Mutating a minibinder against phosphoglycolate phosphatase

The binder covers a surface of Bacteroidales phosphoglycolate phosphatase that includes a hydrophobic helical face, a patch of acidic side chains and several loops. All structures and outcomes here are computed, not measured.

Target: MKKDIKVIAFDADDTLWSNEPYFQEVEKRFTELLTPYGTPEEISAALFRTEMKNLKCLGYGAKAFTISMIETALDVSRQMIPAENIRKIVDSGKSLLEMPIELLPGVKETLEVLKSKGEYKLVVATKGDLLDQENKLQRSGLAPYFDHIEVMSDKTEKEYLRLLNILQIKPAEFVMIGNSLKSDIQPVLAIGGYGVHIPFEVMWQHEVVDTFSHEHLMQVKGFAELLPILK

Starting binder: SDEDEEERVEKALKMLQDIKKAFDDSDGSEESKRPIKEKMIEFYDFVLKHLKNSPLLEKLKRIFRVFFRQNASDLALSQ

Modelled complex:
């Protein structure tokens, strides 16, 4: 990494921590509860179709997932599901709002080293609701490592240029670290910044990396590999 | 059989690649997004039906769900 870097920005969800294992556990309990009405595979497929149908109205998140589970349960049971089971679905969905934050491997250790060196301003750059993302950051225990949180309505070239203006830096002084090549990395590369891609899963990552390259793009398998390239 | 499972896994990975390519090529219009949503539903149905006994099932589901969540706002019909 060039010595000109002043700001290191990190995506949050699926880069610093993972929510998906807990969502999967909730879904597993949901499919088990609904075994009178279909196989786990049939119920999971119905749920996903309901989530997709509801995207425009509800978006994605714990509340949207919970409403979609209730709707799916009503649909697959032809509205015959007992009310007590609806209560269980509601309670299981609400548990997503209080789920423990699971840091990805190496995240805390790497941030400790970067913070102790004091060479960079560390920033969270994520999408979503400011209050929700700040609460997740606090619950993660990572808040002390970051100097700024930027919650963006979208991750476009225009929005990244706006972020750089807020931070008072040039593109060549900025590196974005994230799991999404399209939303986290490519817009930053397009404006002349640097990107480090950390794919969420190795299998998916091999498919993606082989189809795109850029002189300012680097890819690593995990957080521990960031330290050699950020110096 | 193991050979049939390998073919089904290869098909699932090809479907994921096609979804990723279609998403990367999308101009953000509803016309370009509708086929992507259809492919995503088709993929998930395929994996749940034809790979339900595969040791890779949960990994494929997780990869796909992360992709879906990361791109949910872009996939919405508000555009």
């Amino acid at each position: 990494m060039k010595k000109d870097i002043k700001v290191i920005a990190f995506d949050a969800d699926d880069t610093l921590w993972s929510n998906e294992p807990y969502f999967q556990e909730v879904e597993k309990r949901f499919t088990e509860l609904l075994t009178p009405y279909g196989t786990p595979e049939e119920i999971s497929a119905a749920l996903f179709r309901t989530e997709m149908k509801n995207l425009k109205c509800l978006g994605y998140g714990a509340k949207a997932f919970t409403i979609s589970m209730i709707e799916t349960a009503l649909d697959v049971s032809r509205q015959m599901i007992p009310a007590e089971n609806i209560r269980k679905i509601v309670d299981s969905g609400k548990s997503l709002l209080e789920m423990p934050i699971e840091l990805l491997p190496g995240v805390k250790e790497t941030l400790e080293v970067l913070k102790s060196k004091g060479e960079y301003k560390l920033v969270v750059a994520t999408k979503g609701d400011l209050l929700d993302q700040e609460n997740k950051l606090q619950r993660s225990g990572l808040a002390p490592y970051f100097d700024h949180i930027e919650v963006m309505s979208d991750k476009t070239e225009k929005e990244y240029l706006r972020l750089l203006n807020i931070l008072q830096i040039k593109p060549a002084e900025f590196v974005m670290i994230g799991n999404s090549l399209k939303s986290d990395i490519q817009p930053v590369l397009a404006i002349g910044g640097y990107g480090v891609h950390i794919p969420f899963e190795v299998m998916w990552q091999h498919e993606v990396v082989d189809t795109f390259s850029h002189e300012h793009l680097m890819q690593v398998k995990g957080f521990a590999e960031l330290l050699p390239i950020l110096k | 059989s193991d050979e049939d499972e390998e073919e089904r896994v290869e098909k699932a990975l090809k479907m994921l690649q096609d979804i990723k390519k279609a998403f990367d090529d999308s101009d953000g219009s509803e016309e370009s997004k509708r086929p992507i949503k259809e492919k995503m539903i088709e993929f998930y149905d395929f994996v749940l039906k034809h790979l339900k006994n595969s040791p890779l099932l949960e990994k494929l589901k997780r990869i796909f769900r992360v992709f879906f969540r990361q791109n949910a706002s872009d996939l919405a019909l508000s555009q």

Each trial mutates the binder and is compared with the working design, the best one so far.

1. D24M and D74H: keep or toss? Keep; predicted binding improves. In helix 1, Asp24 only grazes target Lys182, whereas methionine lies against target Leu181, Lys182, Gln186 and Phe212. In helix 3, histidine replaces an aspartate uncomfortably near target Asp154 and meets target Lys182 and Ser183. Added nonpolar contact and relieved repulsion may both help. This becomes the working design.

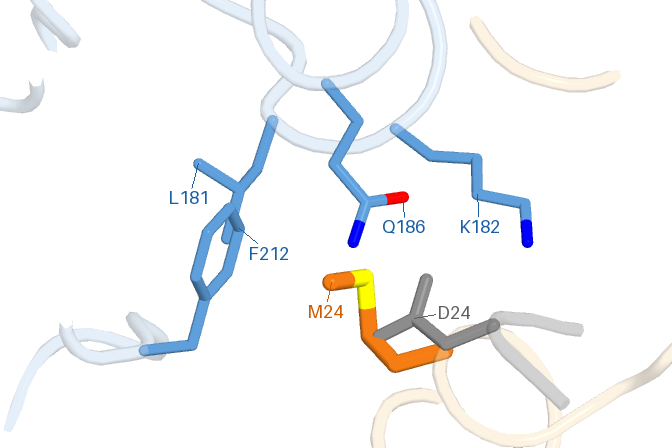
D24M, with the old side chain gray, the new one orange, and target Leu181, Lys182, Gln186 and Phe212 blue. Throughout, dashed lines are the polar contacts of just the one model drawn; the discussion ignores those that don't recur across predictions.

2. Consider K37R and A76I. Do they raise, lower or preserve predicted binding? They lower it. Arg37 in helix 2 touches target Met52, as lysine does, and Ile76 in helix 3 extends alanine's contact with target Leu55 to Lys56. Binder Asn71 loses its hydrogen bond to target Ser183, but the contacts offer no clear explanation. Neither mutation is kept.

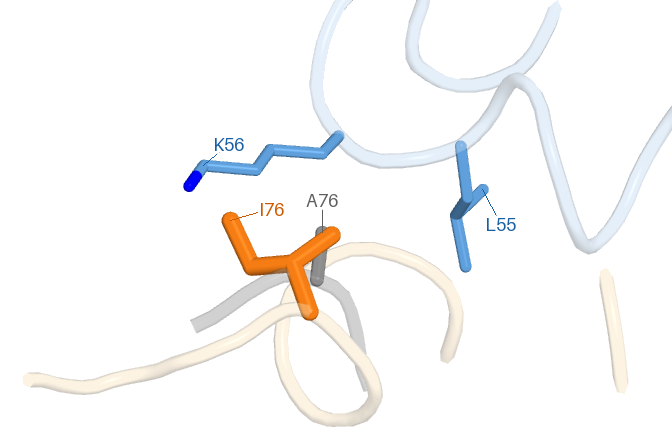
A76I beside target Leu55 and Lys56.

3. Which way do L60I and V66H, both in helix 3, shift predicted affinity? Sharply downward, so both are dropped. Ile60 loses leucine's contact with target Met203. His66 hydrogen-bonds to target Asp14 and Asn179, but binder Gln70 loses hydrogen bonds to target Asp13 and Lys127. The larger ring may crowd this site.

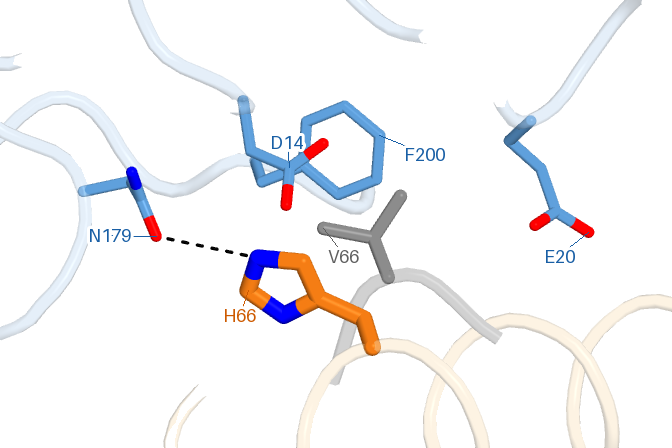
V66H among target Asp14, Glu20, Asn179 and Phe200.

4. How does predicted affinity change with M40E, E58V and L60W? It falls steeply, and no reliable binding arrangement emerges. In the working design, Met40 of helix 2 rests on target Phe48 and Met52, Glu58 hydrogen-bonds through its backbone to target Gln24, and Leu60 touches target Met203. A charge against the hydrophobic face is a plausible culprit, though the other mutations could contribute. All are discarded.

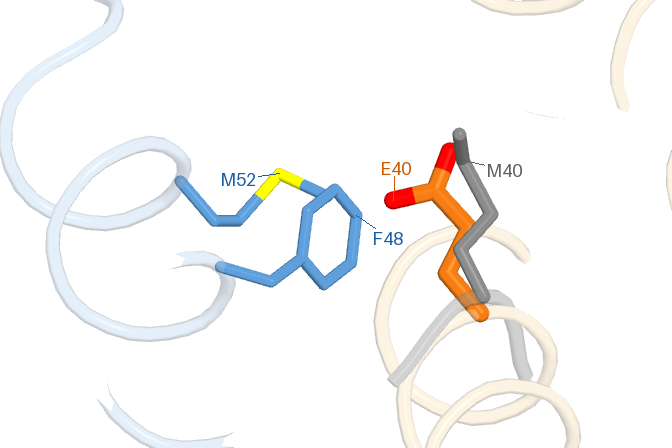
M40E near target Phe48 and Met52, with the variant laid onto the earlier design's pose.

5. L56S and R69M, in helix 3: keep or toss? Toss; predicted binding is far worse, and the binder's placement becomes uncertain. Serine removes a leucine that covers target Met203 and Trp204. Methionine cannot reproduce the salt bridge from Arg69 to target Asp14. Either loss could matter.

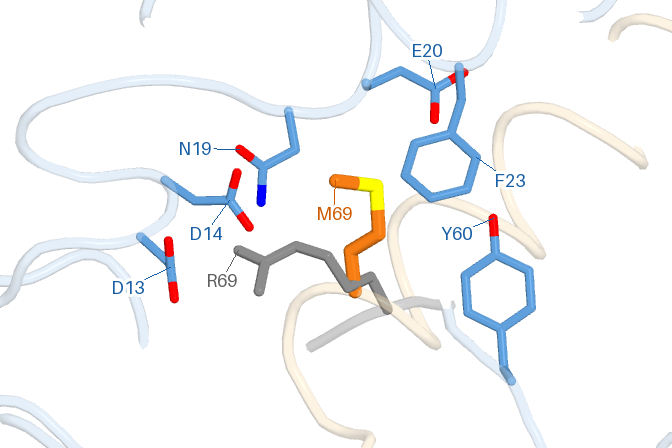
R69M with target Asp13, Asp14, Asn19, Glu20, Phe23 and Tyr60.

6. Consider F23L, M24L and V66A. Is predicted binding raised, lowered or preserved? It is raised. Leu23 retains phenylalanine's contact with target Lys182 and adds a backbone hydrogen bond to it. Leu24 holds the same nonpolar patch as methionine, with its backbone now bonded to target Gln186. Ala66 still touches target Phe200 but withdraws from Asp14 and Glu20, perhaps leaving those acids more room. The credit cannot be divided, and all three enter the working design.

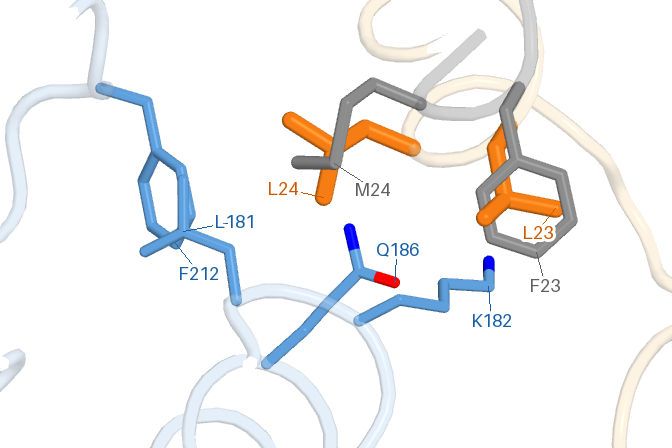
M24L and F23L beside target Leu181, Lys182, Gln186 and Phe212.

7. In which direction do E58P and N71F, in helix 3, move predicted affinity? Downward. Proline keeps the backbone hydrogen bond to target Gln24 but loses glutamate's side-chain bond. Asn71 brushes target Lys127, Ser180, Lys182 and Ser183, while phenylalanine leans on target Leu55 instead. That nonpolar contact may not repay the lost polar one. Neither is retained.

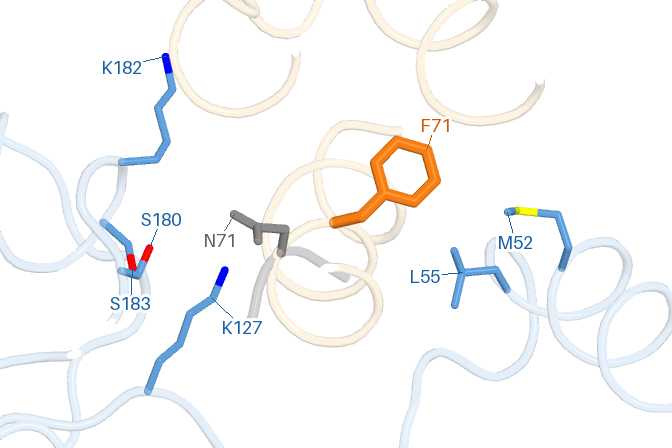
N71F with target Met52, Leu55, Lys127, Ser180, Lys182 and Ser183.

8. What happens to predicted affinity with R69F and L77A? It falls a long way, and both are rejected. Phe69 touches target Asp13 and Tyr60 but forfeits arginine's salt bridges to target Asp14 and Glu20. Position 77, in the binder's tail, has no lasting contact before or after, so the missing charge is the likelier cause.

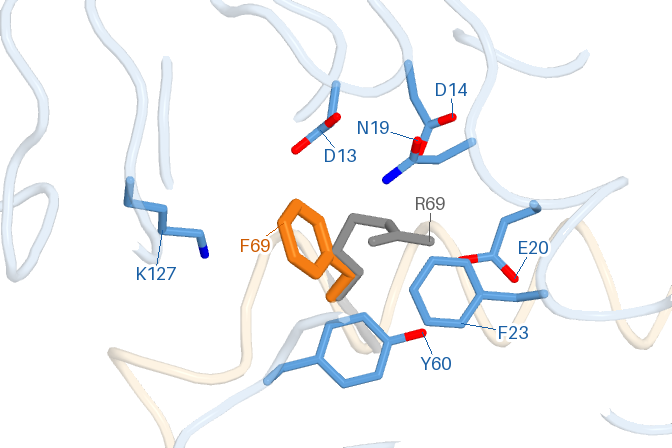
R69F with target Asp13, Asp14, Asn19, Glu20, Phe23, Tyr60 and Lys127.

9. L48K and A72W: keep or toss? Toss; predicted binding worsens. In helix 2, lysine gains a hydrogen bond to target Ser44 but gives up leucine's contact with target Ala45. In helix 3, tryptophan reaches beyond alanine's partner, target Tyr60, to Leu55 and Gly59. Binder Glu58 meanwhile lets go of target Gln24, suggesting that these local gains disturb the fit elsewhere.

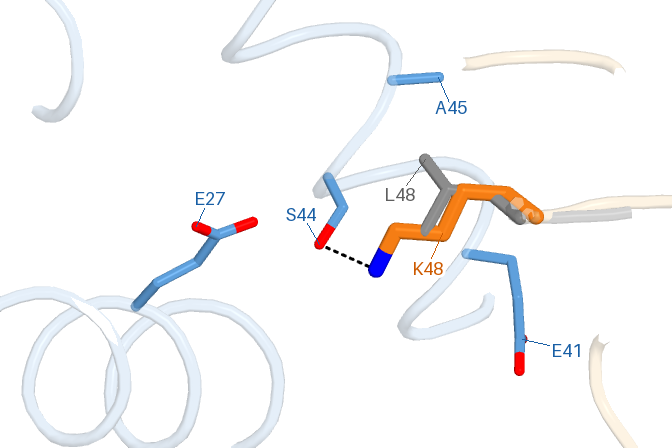
L48K near target Glu27, Glu41, Ser44 and Ala45.

10. Consider Y44D and N71D. Do they raise, lower or preserve predicted binding? They lower it greatly, leaving no dependable model of the complex. Tyr44 in helix 2 lies against target Phe48, and a short, charged aspartate is a poor substitute for its ring. Asp71 puts another charge where asparagine makes only glancing contacts. Either could be costly, and both are dropped.

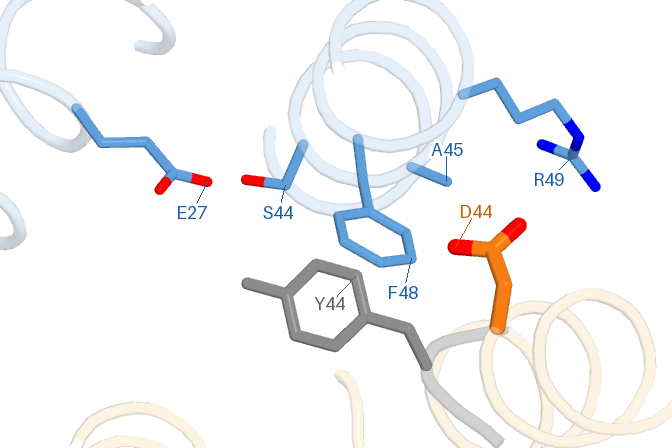
Y44D near target Glu27, Ser44, Ala45, Phe48 and Arg49, with the variant laid onto the earlier design's pose.

11. Which way do R69I, A76Y and L77F shift predicted affinity? Far downward, so none stays. Tyr76 spreads from target Leu55 onto Lys56 and Gly59, and Phe77 also reaches Gly59. Ile69 still touches target Tyr60 but cannot pair with Asp14 or Glu20. Every replacement of Arg69 accompanies a large predicted loss, which points to its charge, although none is tested alone.

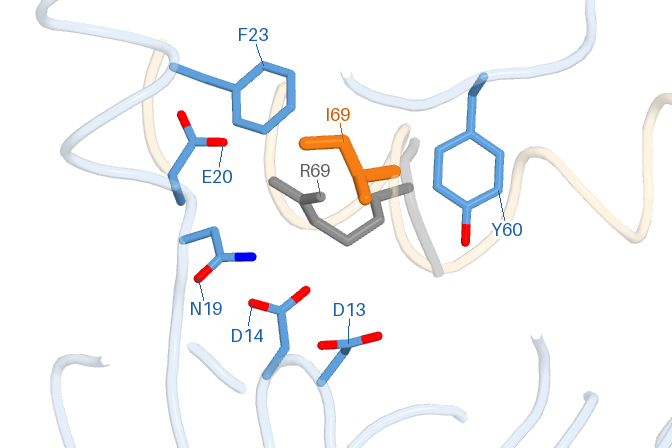
R69I with target Asp13, Asp14, Asn19, Glu20, Phe23 and Tyr60.

12. How does predicted affinity respond to K37R, A76I and Q79N? It holds about steady, and the working design stands. Arg37 again touches target Met52, Ile76 again adds target Lys56, and the terminal residue stays free of stable contacts. Both the background and Q79N differ from trial 2, so the milder result has no single explanation. Neither trial shows a benefit from the larger side chains.

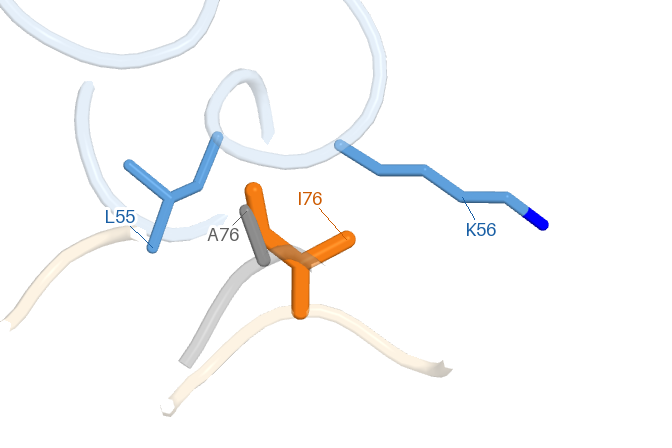
A76I next to target Leu55 and Lys56.

13. E58K, Q70K and Q79N: keep or toss? Toss; predicted binding is much worse, with no trustworthy placement of the binder. In the working design, Glu58 hydrogen-bonds to target Gln24. Gln70, in helix 3, bonds to target Asn179 and, through backbone hydrogen bonds, to Lys127 and Ser183. Lysines may disrupt these polar fits. Q79N, also present in trial 12, is a weaker suspect.

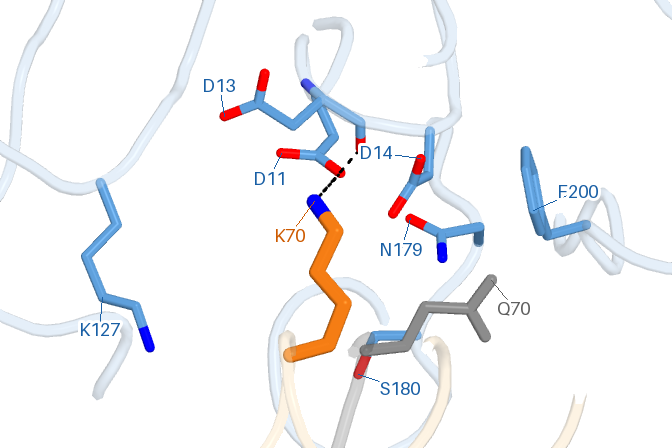
Q70K among target Asp11, Asp13, Asp14, Lys127, Asn179, Ser180 and Phe200.

14. Consider D45E and K52M. Is predicted binding raised, lowered or preserved? It is lowered markedly, and the binder shifts position. Glu45 in helix 2 loses aspartate's salt bridge to target Arg49 despite having the same charge. In the following loop, lysine touches target Glu41, while methionine settles on target Phe48 and Arg49, displacing binder Met40 from Phe48 in the new arrangement. The methionine may favor a poorer docking. Both are discarded.

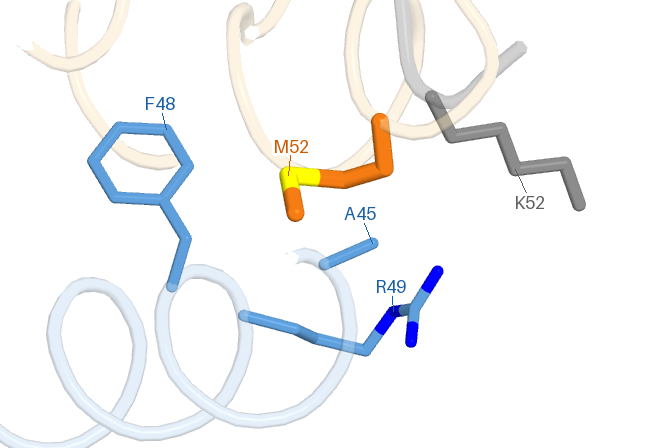
K52M near target Ala45, Phe48 and Arg49, with the old binder laid onto the new pose.

15. In which direction do A66N and L77H move predicted affinity? Steeply downward, and neither is kept. Asn66 touches target Phe200, as alanine does, and His77 gives the tail a contact with target Asp154. However, the binder moves and loses contacts with target Gln24 and Met203. Together with trial 3, this suggests that position 66 accommodates larger polar side chains poorly.

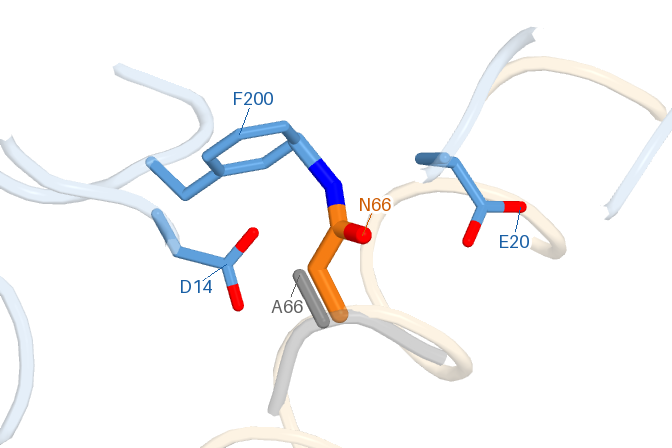
A66N beside target Asp14, Glu20 and Phe200.

The best design comes from trial 6 and differs from the start by F23L, D24L, V66A and D74H.

Final binder: SDEDEEERVEKALKMLQDIKKALLDSDGSEESKRPIKEKMIEFYDFVLKHLKNSPLLEKLKRIFRAFFRQNASHLALSQ

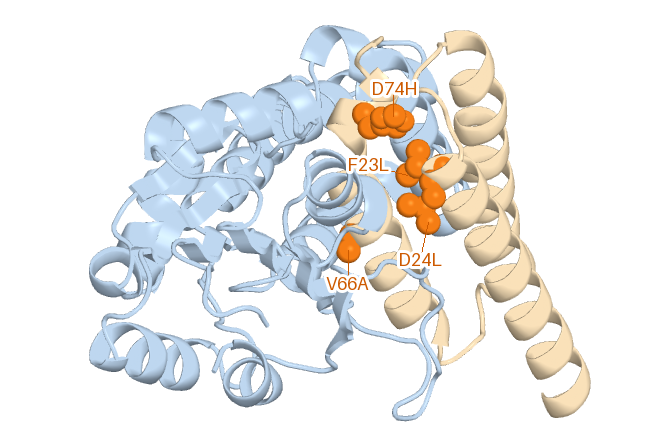
The final complex, with the target pale blue, the binder pale orange and side chains that differ from the start as orange spheres.

Because mutations come in groups, the preferences at individual positions are inferences. The predictions favor nonpolar cover from binder Met40, Tyr44, Phe64 and Phe68 over target Phe48, from Leu56 and Leu60 over target Met203, and from Leu24 over target Leu181 and Phe212. They favor Arg69 against target Asp14 and Glu20, Asp45 against target Arg49, and hydrogen bonds from Glu58 and Gln70. Position 66 appears to need a small nonpolar side chain, and position 74 one that is not acidic. They disfavor charges against the hydrophobic face and the loss of established salt bridges, and show no reward for extra bulk at positions 71, 72, 76 and 77.